# Fitting a nanobody to a helical face of an HD domain

Exposed leucine, isoleucine and methionine on a helical surface offer a binder something to bury, but the amides and lysines beside them need water or hydrogen-bond partners. The problem at this site was to cover the first group without stranding the second. The target was the HD domain of a probable nicotinate-nucleotide adenylyltransferase/Ap4A hydrolase from Mycoplasma pneumoniae. All structures and binding effects here were computed, not observed in experiments.

Target sequence: RMQHCLRVGQLAKTLAVANKLDGKTAYTAGAYHDLAKQLPQAQLEKLAKVAGVNDYPSWKVLHSYAGAYILKHWYGLNNSAVFSAIWNHTVPPQKMSQLDMIIYLADKLEPM

Starting nanobody: EVQLVESGGGLVQAGGSLRLSCVASGILSDGFILAWYRQPPGNERDWVATIFRTNTAPADSVKGRFTVSRDNAKNTLYLQMNSLEPEDTATYYCWDFANRIWGQGTLVTVSS

The predicted pose of the binder on its target:
Amino acid sequence: RMQHCLRVGQLAKTLAVANKLDGKTAYTAGAYHDLAKQLPQAQLEKLAKVAGVNDYPSWKVLHSYAGAYILKHWYGLNNSAVFSAIWNHTVPPQKMSQLDMIIYLADKLEPM
Amino acid sequence: EVQLVESGGGLVQAGGSLRLSCVASGILSDGFILAWYRQPPGNERDWVATIFRTNTAPADSVKGRFTVSRDNAKNTLYLQMNSLEPEDTATYYCWDFANRIWGQGTLVTVSS
Repeated sequence: RMQHCLRVGQLAKTLAVANKLDGKTAYTAGAYHDLAKQLPQAQLEKLAKVAGVNDYPSWKVLHSYAGAYILKHWYGLNNSAVFSAIWNHTVPPQKMSQLDMIIYLADKLEPM
Repeated sequence: EVQLVESGGGLVQAGGSLRLSCVASGILSDGFILAWYRQPPGNERDWVATIFRTNTAPADSVKGRFTVSRDNAKNTLYLQMNSLEPEDTATYYCWDFANRIWGQGTLVTVSS
């Protein structure tokens, strides 16, 4: 849970540095990627709606949108790359930024 | 300067198989994230599959049908494509995340 997020943060940092990207930014995105994971479904649905998400494959992906929203609007996160990487980590867009791909991979490789 | 050259594209019947190769002119570090993308006619490039070391992540649209692999001794990235469908018709590109370089592309056409 929390240890998963920290391990994802560390793996994201390793991947980023190896691929000529900023490791600190990748660690931050990885460490917080599942911030909203334990919120109840009803809360996730409400946060997703406030964040402007009305179409999604399953409520189980909503924590990515809710977590990015919470970090930006409740905790004052001013890093659009981190926002994007967390927002997109469950349902990857056709056009993925480099940080988007780093976080997606780190999460997939660490889900144990 | 790293250059990537794709090959192995061609015309294939639906249900068939094809293996694409991407040869790099420079050394592909084990820490580099490498990926295949494709551009269907008249559309934007879509992510297909990514490899980091021995770990792979296919896009949902090709999961179970396409396998990405690499041979570091040959500086080559492969895409094995099975159970091909007409919607797999596209120009296929390899992408080196660390060097931010695309290959020239190889055309795959899948006939009904």

Numbering runs sequentially along each chain, without an antibody scheme. Initially, the nanobody's CDR1 made backbone hydrogen bonds to target N19, CDR2 lay against target L15, M101 and L109, and CDR3 reached target K20, Q98 and M101. Each mutant was built on, and compared with, the baseline, meaning the best design so far.

## N55Y and A98H

Swapping N to Y at position 55 and A to H at position 98 reduced predicted binding. N55 in CDR2 had touched target L109, and A98 in CDR3 had rested against target N19. The mutant could not be placed reliably. Either new ring might have crowded the interface.

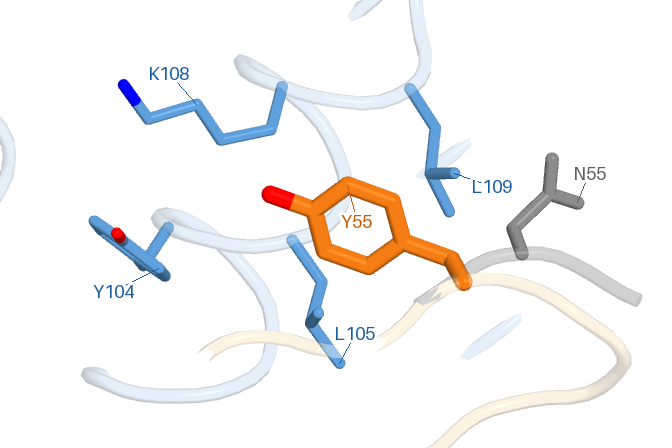
N55Y near target Y104, L105, K108 and L109, with the old side chain gray, the new one orange and target residues blue. Dashes in these pictures mark polar contacts in a single prediction; the discussion ignores those that don't recur across predictions.

## I33S and F52N

With I to S at position 33 and F to N at position 52, the modelled interaction got much weaker. I33 in CDR1 had contacted target N19 and L105, while F52 in CDR2 had covered target L15 and L109. No dependable pose emerged, plausibly because small polar groups shield leucines poorly.

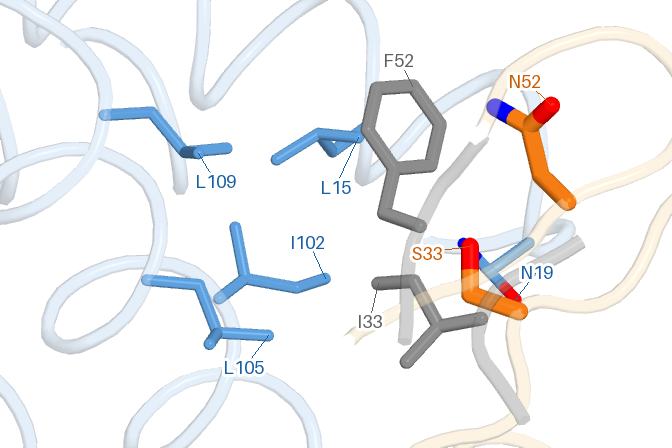
I33S and F52N beside target L15, N19, L105 and L109.

## N99W

Changing N to W at position 99 was predicted to be very damaging. This CDR3 asparagine had hydrogen-bonded to target K20, and the mutant's placement was uncertain. Tryptophan lacks the side-chain oxygen that can accept a bond from lysine, which may explain the loss.

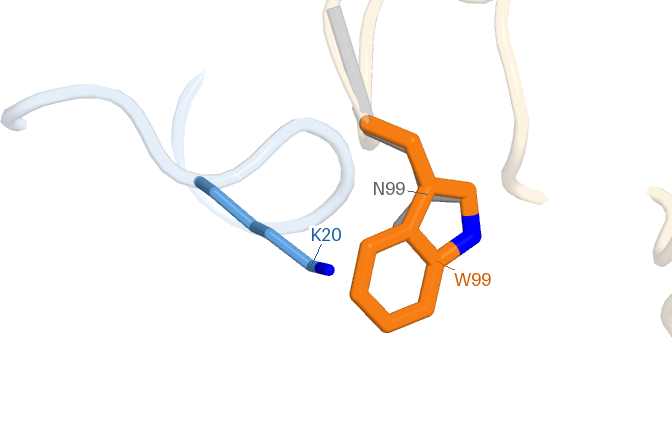
N99W near target K20, with the mutant laid onto the baseline pose.

## F32Y and A57V

The mutant with F to Y at position 32 and A to V at position 57 was predicted to bind more tightly. In CDR1, position 32 remained peripheral, skimming target A18, N19 and now K20. In CDR2, A57 had only grazed target Y104, whereas V57 met target L105 and K108. Binder F97 also gained contacts with target N19, L21 and I102.

Valine's extra methyl groups suit a leucine and the hydrocarbon stem of a lysine, although neither swap was tested alone. Both entered the baseline.

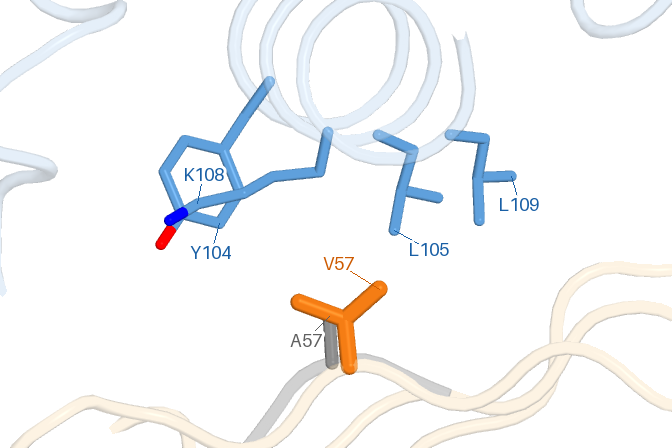
A57V among target Y104, L105, K108 and L109.

## I33N

Predicted binding fell sharply with I to N at position 33, and no trustworthy pose remained. Isoleucine had lain against target N19 and L105 while its backbone bonded to N19. Asparagine has the same backbone groups, so the likelier problem was replacing hydrocarbon with an amide beside a leucine.

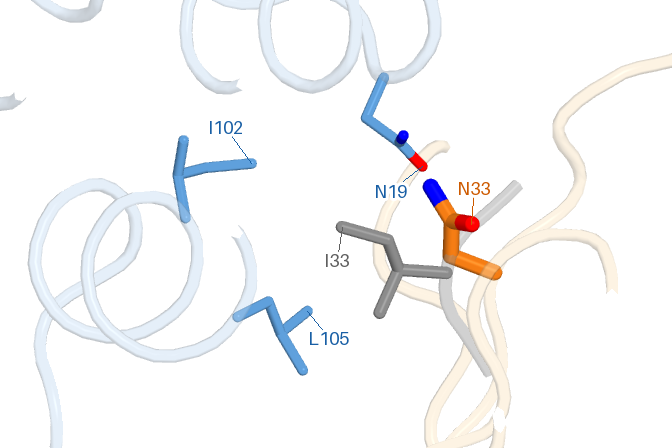
I33N near target N19, I102 and L105, with the mutant laid onto the baseline pose.

## F97M

Swapping F to M at position 97 improved predicted binding. This CDR3 residue kept its contacts with target N19, Q98, M101 and I102 but left L21. Elsewhere, binder F52 gained contact with target L109, while binder W47 and T50 lost target Y104 and L105, respectively.

A flexible, unbranched side chain may have fitted between the helices better than a rigid ring, though the contacts alone did not explain the gain. M97 joined the baseline.

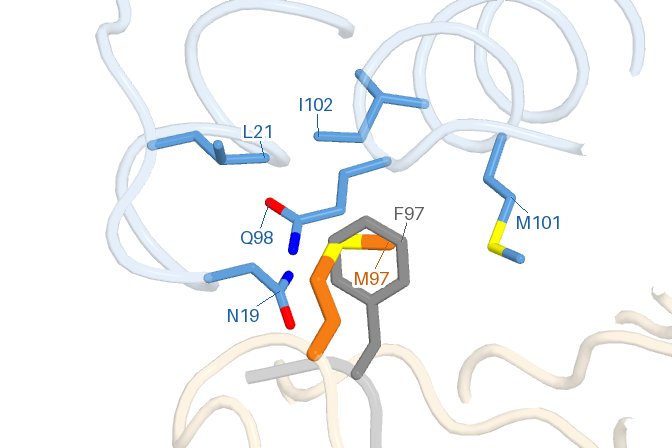
F97M among target N19, L21, Q98, M101 and I102.

## N55R

Changing N to R at position 55 left predicted binding essentially unchanged. Both residues touched target L109, and the added charge found no partner. Binder R100 slipped away from packing against target L21 and Q98. The baseline kept N55.

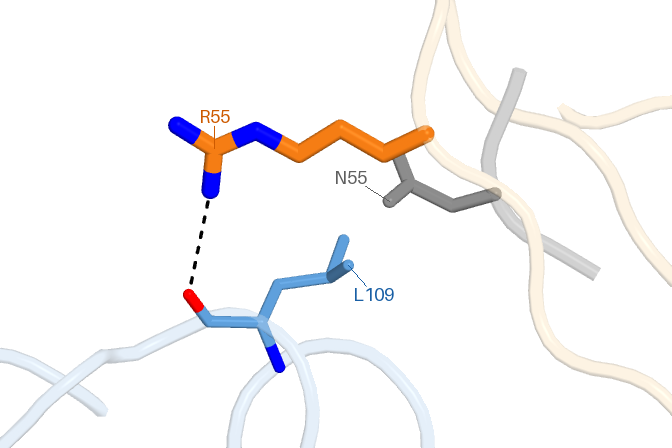
N55R beside target L109.

## A35D and F52L

Together, A to D at position 35 and F to L at position 52 made the modelled interaction far weaker, leaving its geometry unresolved. A35 in CDR1 had lain just within reach of target M101, and F52 had spanned target L15, L105 and L109. Burying a carboxylate near methionine or shrinking the cover over the leucines could each have been costly.

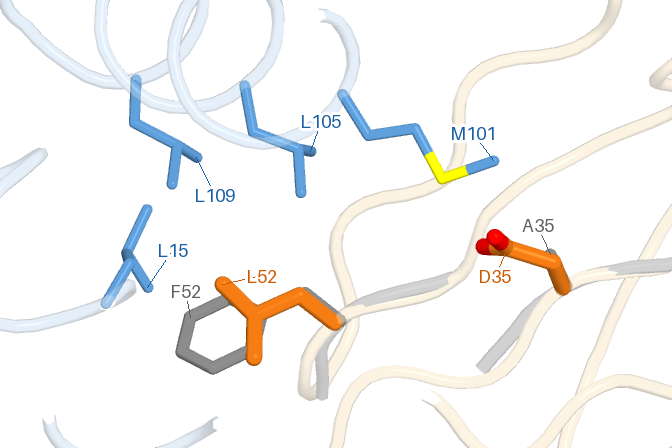
A35D and F52L near target L15, M101, L105 and L109, with the mutant laid onto the baseline pose.

## A98S

The swap of A to S at position 98 was predicted to be severely damaging. Alanine had sat against target N19, and the serine mutant had no convincing placement. Perhaps even a hydroxyl was too much to accommodate, but the contacts did not account for so large an effect.

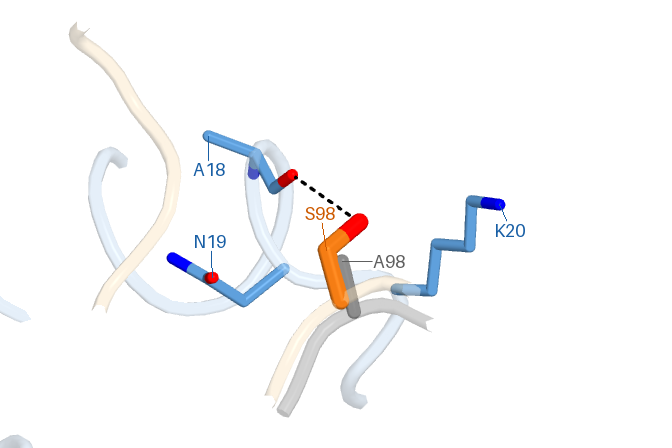
A98S near target A18, N19 and K20.

## I33M and F52K

A mutant carrying I to M at position 33 and F to K at position 52 was predicted to bind much more weakly. The original pair had covered target L15, N19, L105 and L109, and the new pose was unreliable. Lysine would bring charge onto leucines, while methionine, though nonpolar, lacks isoleucine's branched shape. Their effects could not be separated.

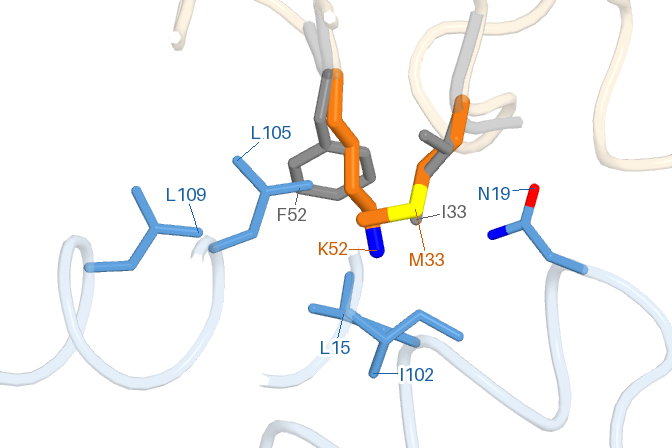
I33M and F52K near target L15, N19, L105 and L109, with the mutant laid onto the baseline pose.

## A98S and N99Y

Combining A to S at position 98 with N to Y at position 99 greatly reduced predicted binding. A pose was obtained, but serine only brushed target A18, N19 and K20, and tyrosine made glancing contact with K20 where asparagine had hydrogen-bonded. The serine swap had already fared badly alone, so tyrosine's share was unclear.

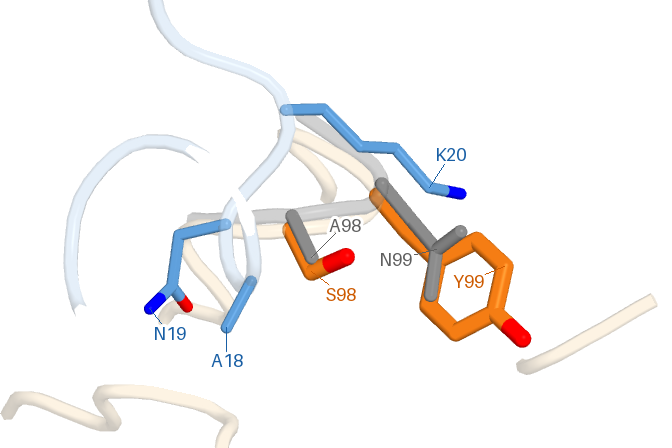
A98S and N99Y beside target A18, N19 and K20.

## N55R and M97I

The modelled interaction got much weaker with N to R at position 55 and M to I at position 97. R55 still touched target L109. I97 gained a backbone hydrogen bond to target Q98 but no longer reached I102, and binder R100 lost its bonds to the backbone of target N19 and K20.

Because the arginine swap had been neutral alone, suspicion fell on isoleucine, whose shorter, β-branched side chain may have reseated CDR3.

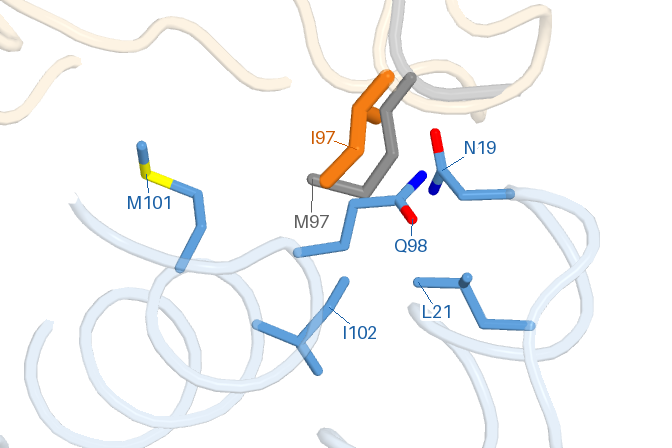
M97I among target N19, L21, Q98, M101 and I102.

## A98Q

Predicted binding dropped steeply with A to Q at position 98. Alanine's snug contact with target N19 gave way to an uncertain pose. As with serine, the result suggested little room for anything beyond a methyl group.

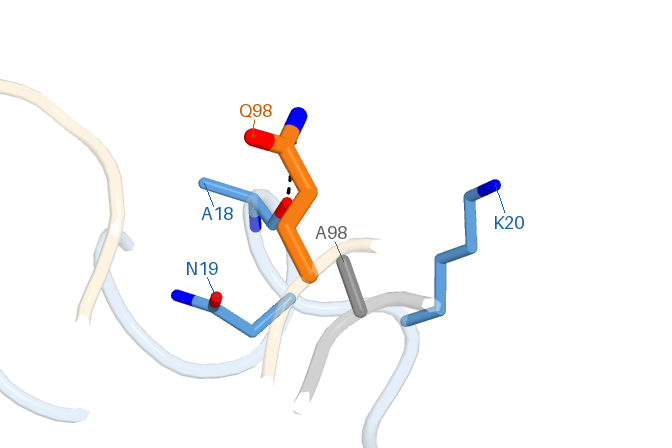
A98Q near target A18, N19 and K20.

## R100N

Swapping R to N at position 100 was predicted to be tolerated. This CDR3 arginine had hydrogen-bonded to target Q98 and the backbone of target N19 and K20, whereas asparagine merely grazed Q98. New contacts may have compensated: binder I33 reached target L15, binder A98 met target K20, and the backbone of binder M97 bonded to target Q98. Without a gain, the baseline retained R100.

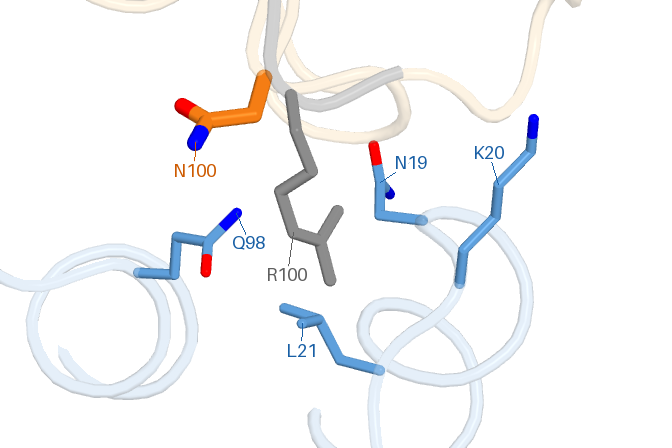
R100N near target N19, K20, L21 and Q98.

## T56Q

With T to Q at position 56, predicted binding was about the same. This CDR2 threonine had scarcely reached target K108, and glutamine made no lasting contact, consistent with a position facing solvent. The swap was not kept.

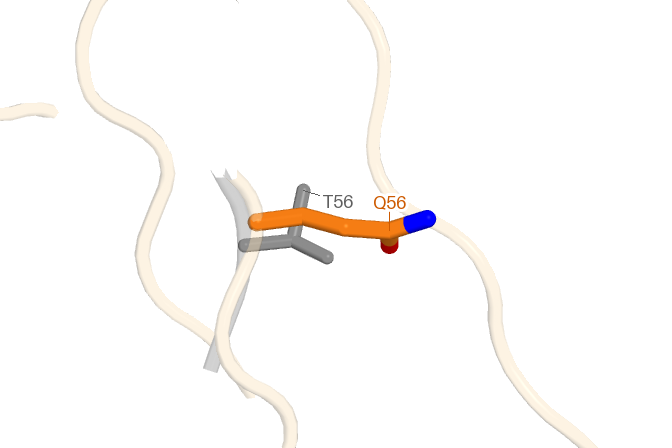
T56Q, with no target residue close enough to be drawn.

## T50S

Changing T to S at position 50 was predicted to be advantageous. Threonine in CDR2 had only skirted target M101 and L105, while serine settled against L105. Binder I33 gained target L15, and binder D46 hydrogen-bonded to target Q94. Binder W47 lost its backbone bond to that glutamine, and binder R100 left target L21.

The pattern suggested a small reseating of the interface, rather than a need for serine itself. This mutant became the baseline.

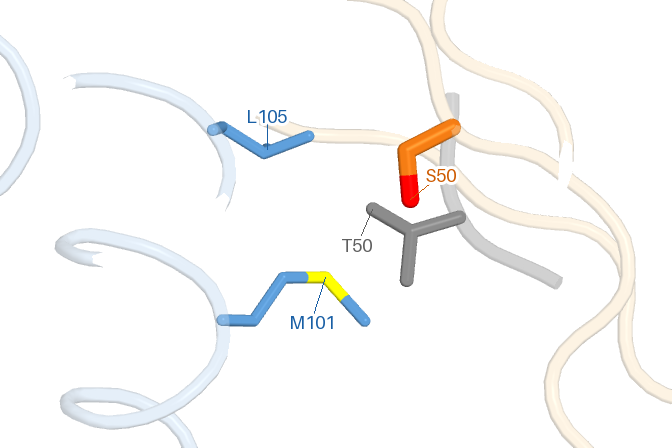
T50S beside target M101 and L105.

## F52H and A98M

Swapping F to H at position 52 and A to M at position 98 sharply reduced predicted binding, and the complex could not be modelled with confidence. F52 had covered target L15 and L109, and A98 had touched target N19 and K20. A more polar ring over leucines and a long side chain in alanine's place were both plausible causes.

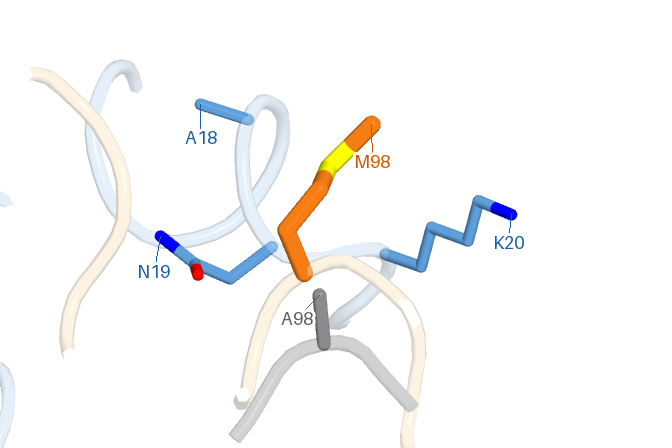
A98M near target A18, N19 and K20.

## S50I and F52W

With S to I at position 50 and F to W at position 52, the modelled interaction got stronger. Position 50 shifted from target L105 to M101, while tryptophan covered L105 as well as L15 and L109. Framework W47 left target M101, gaining contacts with target P92 and Q94 and a hydrogen bond to the backbone of P93. Binder D46 lost its bond to target Q94, and binder V57 left target L105.

The two larger nonpolar side chains seemed to share the hydrophobic surface well, though neither could be credited separately. Both were kept.

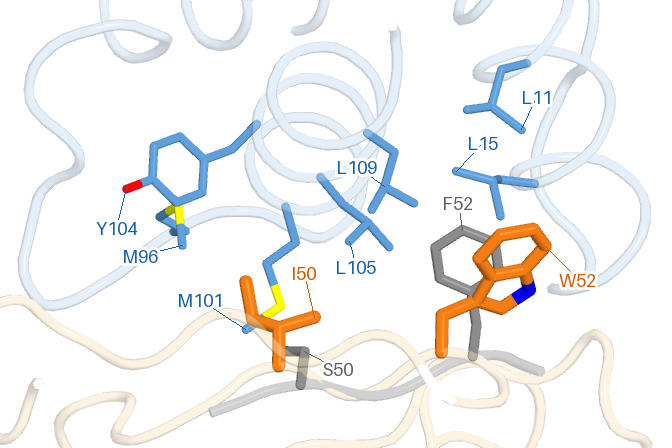
S50I and F52W among target L15, M101, L105 and L109.

## What the target wants

That mutant was the best overall, carrying Y32, I50, W52, V57 and M97. It had a confidently modelled interface and was predicted to bind far more tightly than the start.

Final nanobody: EVQLVESGGGLVQAGGSLRLSCVASGILSDGYILAWYRQPPGNERDWVAIIWRTNTVPADSVKGRFTVSRDNAKNTLYLQMNSLEPEDTATYYCWDMANRIWGQGTLVTVSS

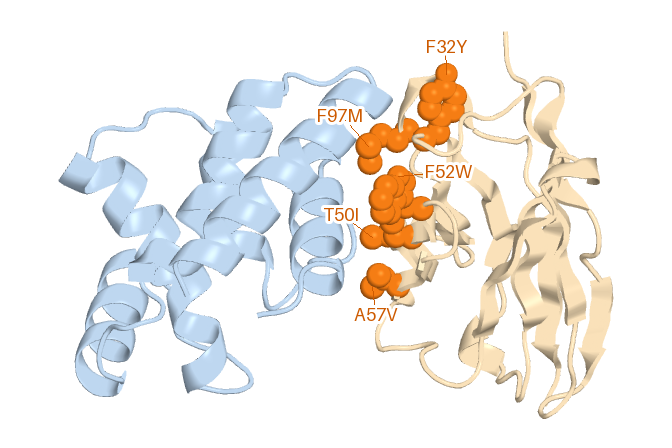
The final complex, with the target pale blue, the binder pale orange and side chains that differ from the start as orange spheres.

The predictions favored nonpolar cover over the target's helices: isoleucine at binder position 33, a large aromatic at 52 over the leucines, and methionine at 97 reaching target M101 and I102. Valine at 57 and isoleucine at 50 fitted this picture, although each arrived with another swap and serine also served at 50.

Around that core, the models favored keeping binder A98 and N99 beside target N19 and K20, along with the CDR1 backbone bonds to N19. Framework W47 against the target loop and a salt bridge from binder E44 to target K95 contributed contacts but were never varied. Binder positions 55, 56 and 100 each tolerated a polar swap.

The predictions argued against polar residues at binder position 33, any enlargement of A98 and bulky rings at 99. Less certainly, because these came in pairs, they also disfavored smaller or more polar residues at 52, β-branching at 97 and a charge at 35.